Engineer: The target is the small acid-soluble spore protein Tlp from Bacillaceae, and the binder is a nanobody.
Target sequence: MWTNEKEEMKWLNLMTVQITLKKLEKMKDNTLKNMEAAEETMNNLDLKESDKKAIEAKNARRQESLGNIYEEIADEERDAKRR
Starting nanobody, numbered sequentially along the chain: QVQLQESGGGLVQAGGSLRLSCAASGSIFRVLAMGWYRQAPGKQRELVAAIFISGGTSYANSVKGRFTISRDNAANTVYLQMNSLKPEDTAVYYCNVVVRTRSGDLEDYWGQGTQVTVSS

Backbone model:
């Protein structure tokens, strides 16, 4: 049984960082899958121009999200090093 | 395994132009999306422009009308034409590509970065 509260808090903080990074990687993987599915839909279906533009707009937002996920991973890793 | 080769950065006077290139090579089945990001010291990395295999494009408001993204699908290469450059465009520019690999993995890759410096 740990009797040193500082050591226990360090371990809990490390676990929190690992859980957060795993969630961010999952978000990235889902974003990539959704981008691919959207491009396949536009390639495989004869869509109206308005529907095609809506899909393209969603993919532009997904591309922006990849950069945001990168920054969140970088921020989480920096915070872990300070701890 | 995919490698990115970035080029085209450098020092230029305000009002000048530069053209960035990023070539993707390796175990590539298709390149679904390619984009340029930039990061100035002390700031967060921001999306500058993106182009998708469908031909769709997107631009940051700060670069609309001055920058143009294009791609050469046969060469798996993306370009960023940067005109009317301003000192606030000074940053390291990074290429990002979204790839389905020949092994069947869906991944994104980041370039090493190329410095763009715009002097007044």
């Amino acid at each position: 049984m740990w009797t040193n509260e500082k050591e226990e808090m360090k371990w809990l903080n490390l676990m929190t960082v690992q859980i957060t990074l795993k969630k961010l990687e999952k978000m990235k993987d889902n974003t990539l899958k959704n981008m691919e599915a959207a491009e396949e839909t536009m390639n495989n279906l004869d869509l109206k121009e308005s529907d095609k533009k809506a899909i393209e707009a969603k993919n532009a937002r997904r591309q922006e999200s990849l950069g945001n996920i990168y920054e969140e991973i970088a921020d989480e890793e920096r915070d872990a090093k300070r701890r | 395994q995919v490698q990115l080769q970035e080029s085209g950065g450098g020092l230029v006077q305000a009002g000048g132009s530069l053209r960035l290139s990023c070539a993707a090579s390796g175990s590539i089945f298709r390149v679904l999306a390619m984009g340029w990001y930039r990061q100035a010291p002390g700031k967060q990395r921001e999306l500058v422009a993106a182009i998708f295999i469908s031909g769709g494009t997107s631009y940051a408001n700060s670069v609309k009308g001055r920058f143009t993204i294009s791609r050469d699908n046969a060469a798996n290469t993306v370009y960023l034409q940067m005109n009317s450059l301003k000192p606030e465009d000074t940053a390291v520019y990074y290429c990002n590509v979204v790839v389905r690999t020949r092994s069947g993995d869906l991944e994104d890759y980041w370039g090493q970065g190329t410095q763009v410096t715009v002097s007044s």
No measured affinities support anything said here about binding; the structures and the outcomes alike are computed.

Engineer: The first candidate carries two substitutions in CDR2, F52K and G56Y. What do the old residues touch, and which way does predicted binding move?

Analyst: In the parent, F52 packs against the target's M35, E39, N59 and A60, while G56 makes only marginal contact with the target's E56. Predicted binding deteriorates, and by a large margin, so the parent stays as it is. The model gives no pose for this variant that can be trusted, so there are no new contacts to read. K52 could in principle pair with nearby acids, but nothing shows that it does, and the two substitutions cannot be separated.

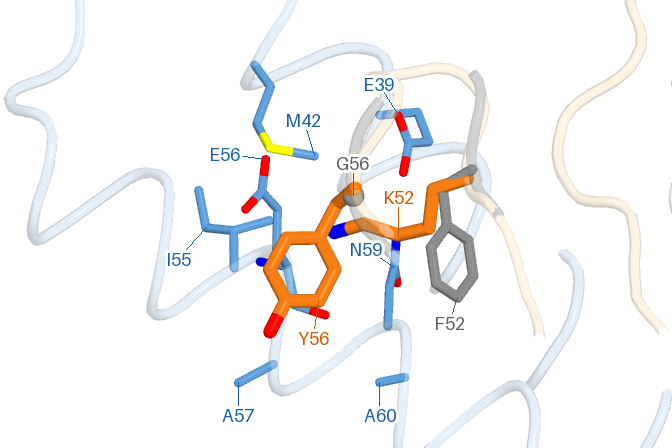
Close-up of F52K and G56Y laid onto the earlier design's pose, with the old side chains gray, the new ones orange and the target's residues blue, including E39, E56, N59 and A60. Only one of the repeated predictions is pictured each time, with dashes for its possible hydrogen bonds; the text follows the consensus of the predictions, so the two can differ.

Engineer: Next, F52Y in CDR2 together with R100K in CDR3. How would you categorise the pair?

Analyst: F52 has the contacts just described, and R100 forms a salt bridge with the target's E36. The pair is predicted to be affinity-reducing, plainly so, and neither substitution is kept. Y52 now packs on the target's N59 and Q63, and its side chain hydrogen-bonds to the backbone of A60, but its contacts with M35 and E39 are gone. K100 keeps the salt bridge with E36. The likelier weak point is therefore position 52, where packing is lost, though this candidate alone cannot prove it.

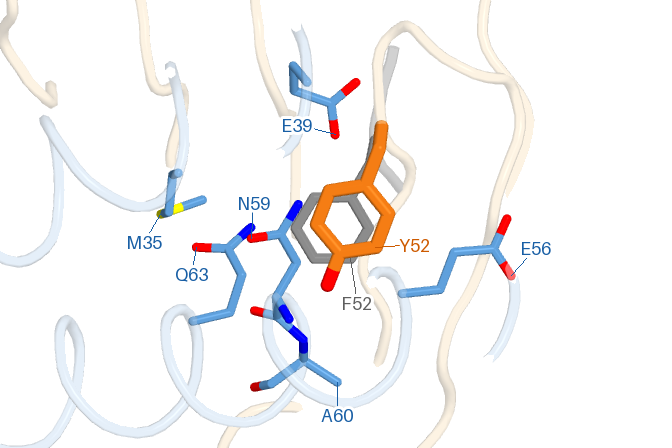
Close-up of F52Y, with the target's M35, E39, E56, N59, A60 and Q63.

Engineer: Now G56F with S58N, both in CDR2. Is stronger binding than the parent's predicted?

Analyst: Neither old residue does much: G56 barely meets the target's E56, and S58 barely meets its A60. Yes, stronger binding is predicted, a plain improvement, and both substitutions carry forward into a new parent. F56 packs on the target's E56 and A60, and N58 packs on A60 as well. The probable reason is that two larger side chains cover surface that glycine and serine leave mostly open. S54 loses its packing on the target's M42 along the way. How the gain divides between the two substitutions is not yet known.

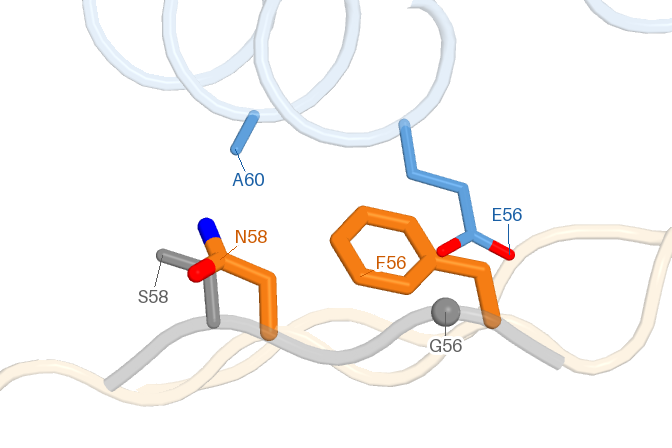
Close-up of G56F and S58N, with the target's E56 and A60.

Engineer: With F56 and N58 in the parent, take S54N, also in CDR2. In which direction does predicted binding go?

Analyst: S54 holds the target's E39 twice, with one hydrogen bond from its backbone and another from its side chain. Predicted binding falls sharply, and S54 is retained. N54 drops both bonds to E39 and makes one to the target's E56 instead, while the binder's Y37 gains a hydrogen bond to Q63. Asparagine is polar like serine but larger, and the extra size may be what costs the double hold on E39.

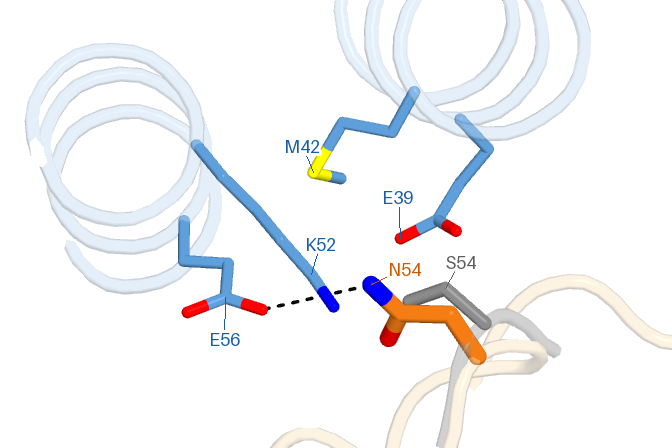
Close-up of S54N, with the target's E39, M42, K52 and E56.

Engineer: F52Y has only been seen alongside R100K, and in the older parent. What category does it fall into alone, in this one?

Analyst: Here F52 packs on the target's M35, E39, N59 and Q63. On its own, F52Y is predicted to be strongly affinity-reducing, so F52 stays. Y52 keeps E39 and N59 but loses M35 and Q63. There are gains elsewhere, with Y37 bonding to Q63 and the binder's W110 packing on G67, but F56 lets go of A60. A reasonable inference is that the added hydroxyl brings polarity without any new polar contact at position 52 to pay for the lost packing.

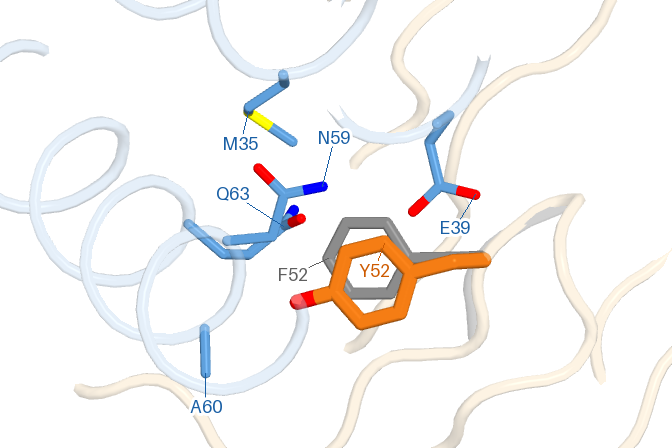
Close-up of F52Y in the newer parent, with the target's M35, E39, N59, A60 and Q63.

Engineer: Turning to CDR1, does R30K give stronger predicted binding than the parent?

Analyst: R30 forms salt bridges with two of the target's acids, E36 and E40. No; predicted binding is about level with the parent's, and R30 is kept. K30 holds on to E40 but not E36. Since lysine carries the same positive charge, one remaining salt bridge may be enough here, particularly as R100 also pairs with E36.

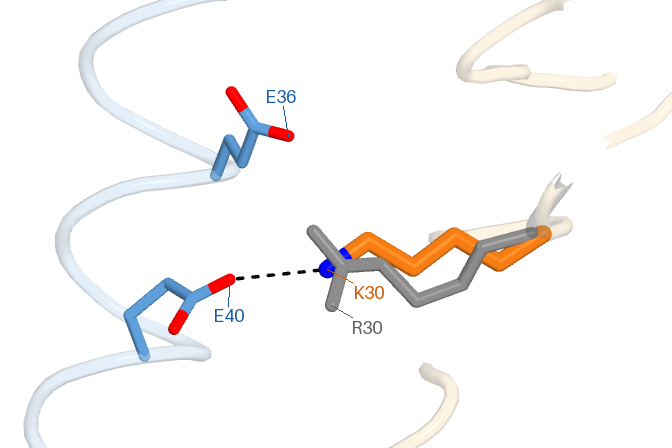
Close-up of R30K, with the target's E36 and E40.

Engineer: Back in CDR2, the next candidate combines S54N with F56N. Which way does the prediction point?

Analyst: S54 makes its two hydrogen bonds to the target's E39, and F56 packs on E56 and A60. It points down, with a large predicted loss of binding, and the parent is unchanged. The nanobody settles in a different pose, where N54 packs on the target's M35 and N56 on Q63. S54N already does badly alone, so it probably contributes, but the changed pose makes it hard to say what F56N adds.

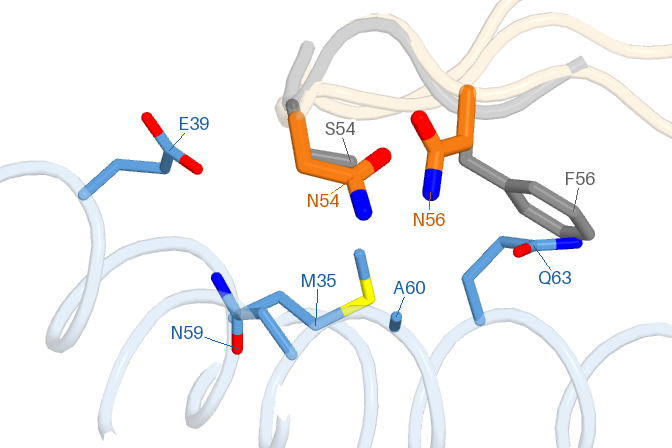
Close-up of S54N and F56N, with the old binder laid onto the new pose and the target's M35, E39, N59, A60 and Q63.

Engineer: Now one substitution in CDR1 and one in CDR3: R30N with L106I. How is the pair categorised?

Analyst: R30 bridges to the target's E36 and E40. L106 packs on the target's L32, K33 and E36. The pair is predicted to be affinity-reducing by a large margin, and the parent keeps both old residues. N30 finds no steady partner, as might be expected once the positive charge facing two acids is removed. I106 keeps the target's L32 and E36 but loses K33. Both changes remove contacts, so the blame cannot be divided here.

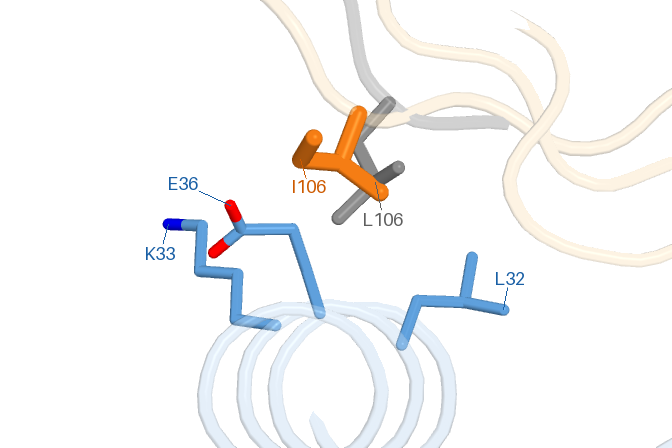
Close-up of L106I, with the target's L32, K33 and E36.

Engineer: N58 arrived together with F56. If N58A is made alone, is binding predicted to be stronger than the parent's?

Analyst: N58 packs on the target's A60. No, predicted binding weakens, and heavily, so N58 stays. The variant has no pose firm enough to interpret, which means the contacts cannot say why. Alanine is smaller and lacks the polar amide, and either difference could matter. The result does suggest that asparagine earns its place, although the comparison is with alanine and not with the original serine.

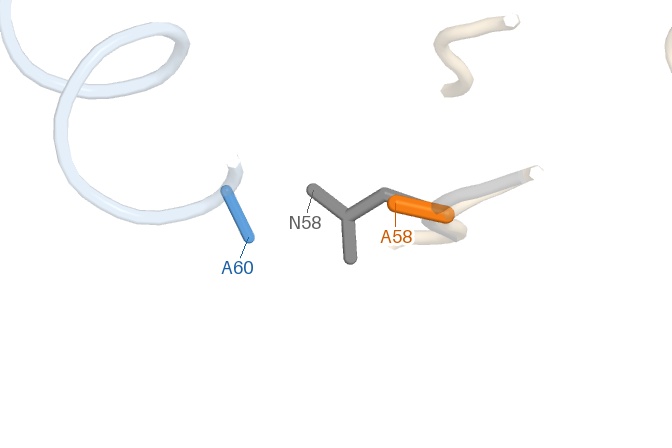
Close-up of N58A laid onto the earlier design's pose, with the target's A60.

Engineer: Consider S54G with F56L. What happens to predicted binding?

Analyst: The parent has S54 bonded twice to the target's E39 and F56 packed on E56 and A60. Predicted binding gets plainly worse, and neither substitution is adopted. The pose shifts again. G54 hardly meets E39, and L56 packs on the target's N59 and Q63. Glycine has no side chain with which to hydrogen-bond, a likely part of the loss, but whether leucine is tolerable at 56 remains open.

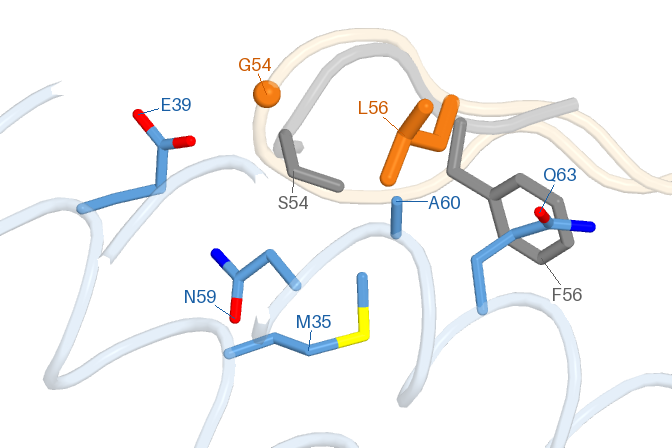
Close-up of F56L and S54G, with the old binder laid onto the new pose and the target's M35, E39, N59, A60 and Q63.

Engineer: L32K in CDR1 with E107Q in CDR3 puts another positive charge near the target's acids. Which category?

Analyst: The binder's L32 packs on the target's E36, and E107 makes slight contact with the target's own L32. The prediction is affinity-reducing, again by a wide margin, and the parent stands. K32 does form salt bridges with the target's E36 and E40, but R30 loses its bridges to those same two acids. F52 also loses N59, and Q107 has no steady contact. The new charge seems to replace an existing pairing and not add to it. E107Q may have a share in the loss too.

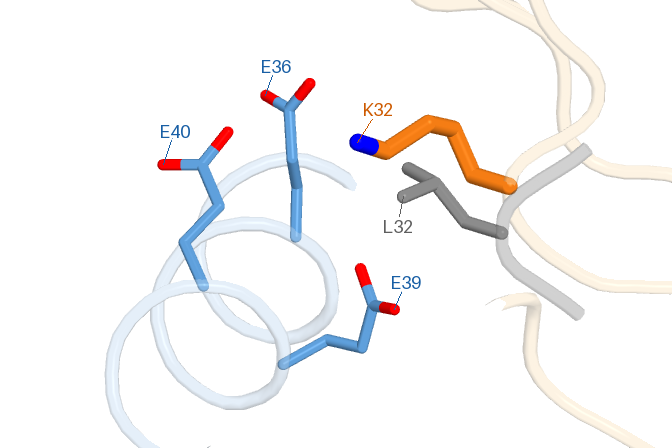
Close-up of L32K, with the target's E36, E39 and E40.

Engineer: Next, S54Y in CDR2 and D108V in CDR3. Does this pair outdo the parent in the predictions?

Analyst: S54 has its two bonds to the target's E39, and D108 forms a salt bridge with K28. No, binding is predicted to be plainly weaker, and both old residues remain. Y54 packs on the target's E39 and N43 and hydrogen-bonds to N43. V108 packs on K28 and L32. There are compensations: N96 bonds to Q63, E107 bridges to K28 and W110 packs on L66, while F52 loses M35. The contact changes run both ways, so they don't settle the matter, though the loss of S54's bonds and of D108's charge both fit the direction.

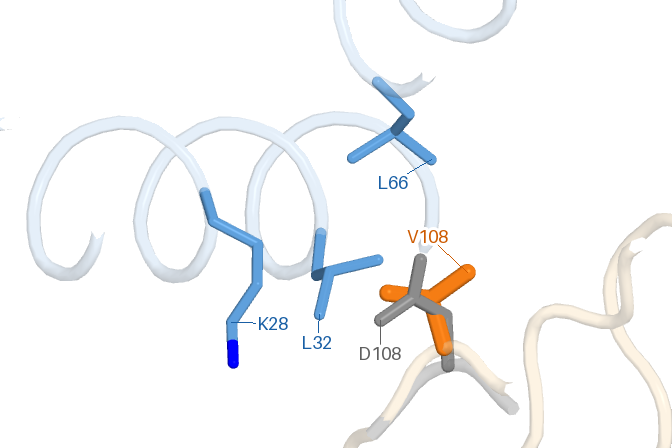
Close-up of D108V, with the target's K28, L32 and L66.

Engineer: L106Y is a single change in CDR3. Up or down?

Analyst: L106 packs on the target's L32, K33 and E36. Down, by a plain margin in the predictions, and L106 is kept. Y106 touches all three of those residues and adds a hydrogen bond to E36, so its own contacts look no poorer. The losses are elsewhere: R30 to E40, F52 to N59, and F56 to A60. Perhaps the bulkier ring disturbs its surroundings, but that is only an inference.

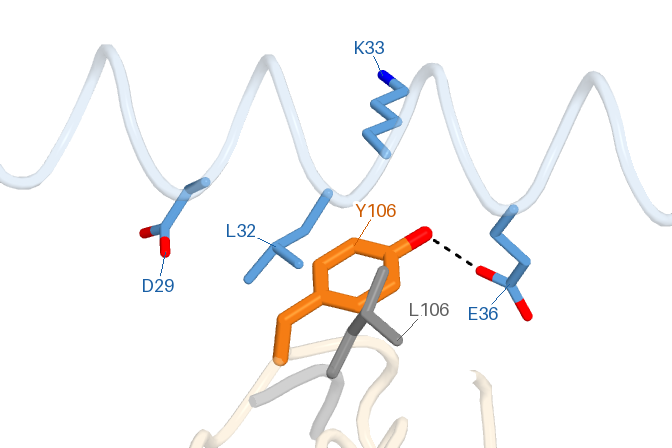
Close-up of L106Y, with the target's D29, L32, K33 and E36.

Engineer: F56S tests the other half of the CDR2 pair by itself. How is it categorised?

Analyst: F56 packs on the target's E56 and A60. It is predicted to be strongly affinity-reducing, and F56 stays. S56 still packs on the target's E56 and hydrogen-bonds to it, but contact with A60 is gone. One hydrogen bond evidently doesn't make up for the change, probably because serine offers far less nonpolar surface than phenylalanine.

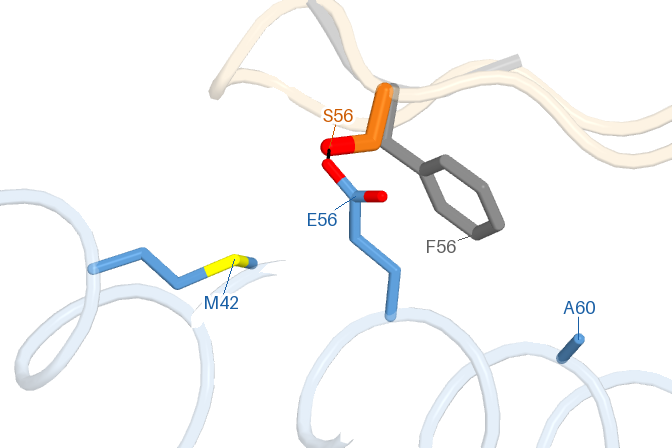
Close-up of F56S, with the target's M42, E56 and A60.

Engineer: What about I53P with S54I, neighbours in CDR2? Is stronger binding predicted?

Analyst: I53 packs on the target's E39, and S54 hydrogen-bonds to that same residue. No, binding is predicted to be far weaker, and the parent is unchanged. No reliable pose comes with the variant, so new contacts can't be described. Proline restricts the backbone and isoleucine cannot replace serine's side-chain hydrogen bond, so either substitution could be at fault.

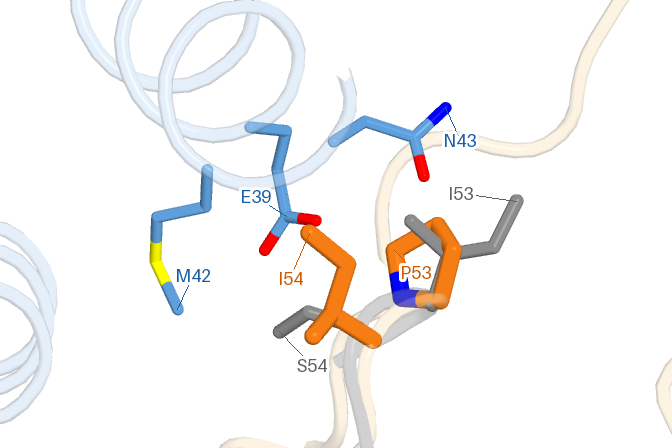
Close-up of S54I and I53P, with the target's E39, M42 and N43.

Engineer: Now F52H in CDR2 with R100N in CDR3. Which direction?

Analyst: F52 packs on the target's M35, E39, N59 and Q63, and R100 bridges to E36. Predicted binding drops a long way, and the parent keeps both. Once more the modelled pose is too uncertain to read. Asparagine is uncharged and cannot keep the salt bridge with E36, which may account for part of the loss. The share due to H52 is unknown.

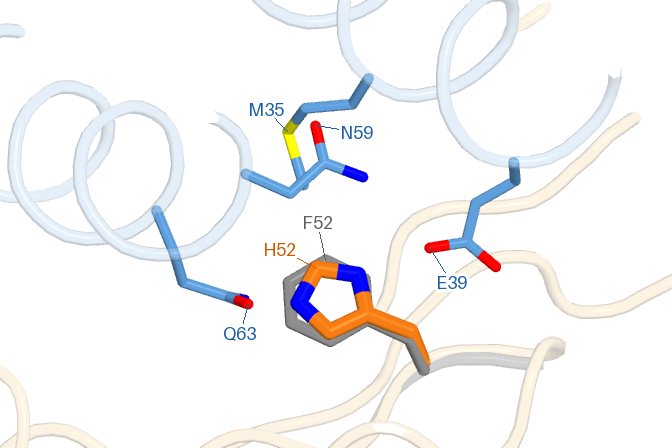
Close-up of F52H laid onto the earlier design's pose, with the target's M35, E39, N59 and Q63.

Engineer: R30K was level with the parent when made alone. Pair it with L106I: what category now?

Analyst: R30 bridges to the target's E36 and E40, and L106 packs on L32, K33 and E36. The pair is predicted to be strongly affinity-reducing, and neither change is kept. K30 retains E40, just as it does alone, while I106 loses K33. Because R30K costs nothing noticeable by itself, suspicion falls on L106I. Isoleucine is as nonpolar as leucine but differently shaped, which may explain the poorer packing. An interaction between the two changes can't be excluded.

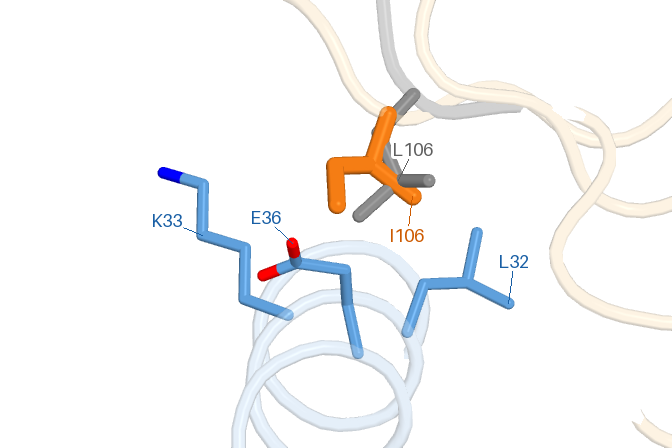
Close-up of L106I in the pair with R30K, with the target's L32, K33 and E36.

Engineer: Position 52 again, with F52R alone. Does it give stronger predicted binding than the parent?

Analyst: F52 still packs on the target's M35, E39, N59 and Q63. Yes, stronger binding is predicted, a plain gain, and R52 enters the parent. It packs on E39 and N59, forms salt bridges with E39 and E56, and hydrogen-bonds to Q63. Y37 also bonds to Q63 and W110 packs on G67, while R30 loses E36 and F56 loses A60. The likely reason is that a long, positively charged side chain suits a site flanked by two acids, outweighing the lost packing on M35.

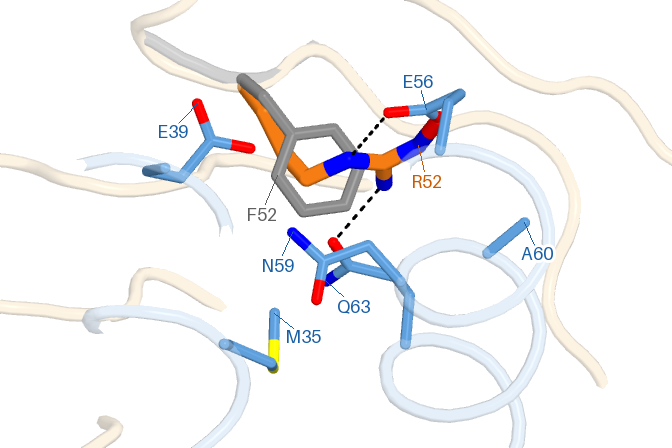
Close-up of F52R, with the target's M35, E39, E56, N59, A60 and Q63.

Engineer: Which design stands as the overall best, then?

Analyst: This one, with F52R, G56F and S58N relative to the start. It is predicted to bind far better than the starting design, and its modelled interface is a confident one.
Final design: QVQLQESGGGLVQAGGSLRLSCAASGSIFRVLAMGWYRQAPGKQRELVAAIRISGFTNYANSVKGRFTISRDNAANTVYLQMNSLKPEDTAVYYCNVVVRTRSGDLEDYWGQGTQVTVSS

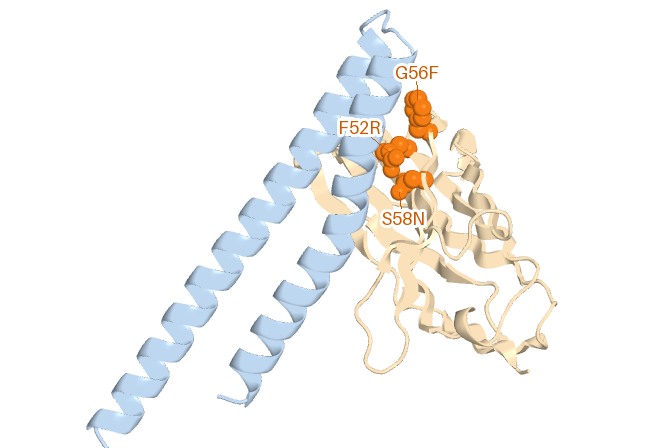
The whole final complex, with the target pale blue, the binder pale orange, and the side chains that differ from the start shown as orange spheres.

Engineer: What does this target want from a binder?

Analyst: The predictions favor matching its acidic, helical surface with positive charge, anchored by nonpolar packing. At 52, arginine is the best residue tried, reaching E39, E56 and Q63. Tyrosine falls short there, and lysine and histidine fail in company with other changes, so positive charge alone may not be enough. At 54, keep serine for its two bonds to E39: asparagine alone is far worse, and every other replacement sits in a losing pair.

At 56, the predictions favor a large aromatic such as phenylalanine over small, polar serine. At 58 they favor asparagine over alanine. At 106, keep leucine: tyrosine loses alone, and isoleucine loses in both of its pairs. R100 and D108 supply salt bridges to E36 and K28 that look worth keeping, though their replacements were only tried in combination. Position 30 is more forgiving, since lysine does as well as arginine.

Avoid giving up the contacts with E39, and be wary of adding charge where it only displaces a pairing already present, as L32K appears to do. A new hydrogen bond is no guarantee either; several losing candidates gain one.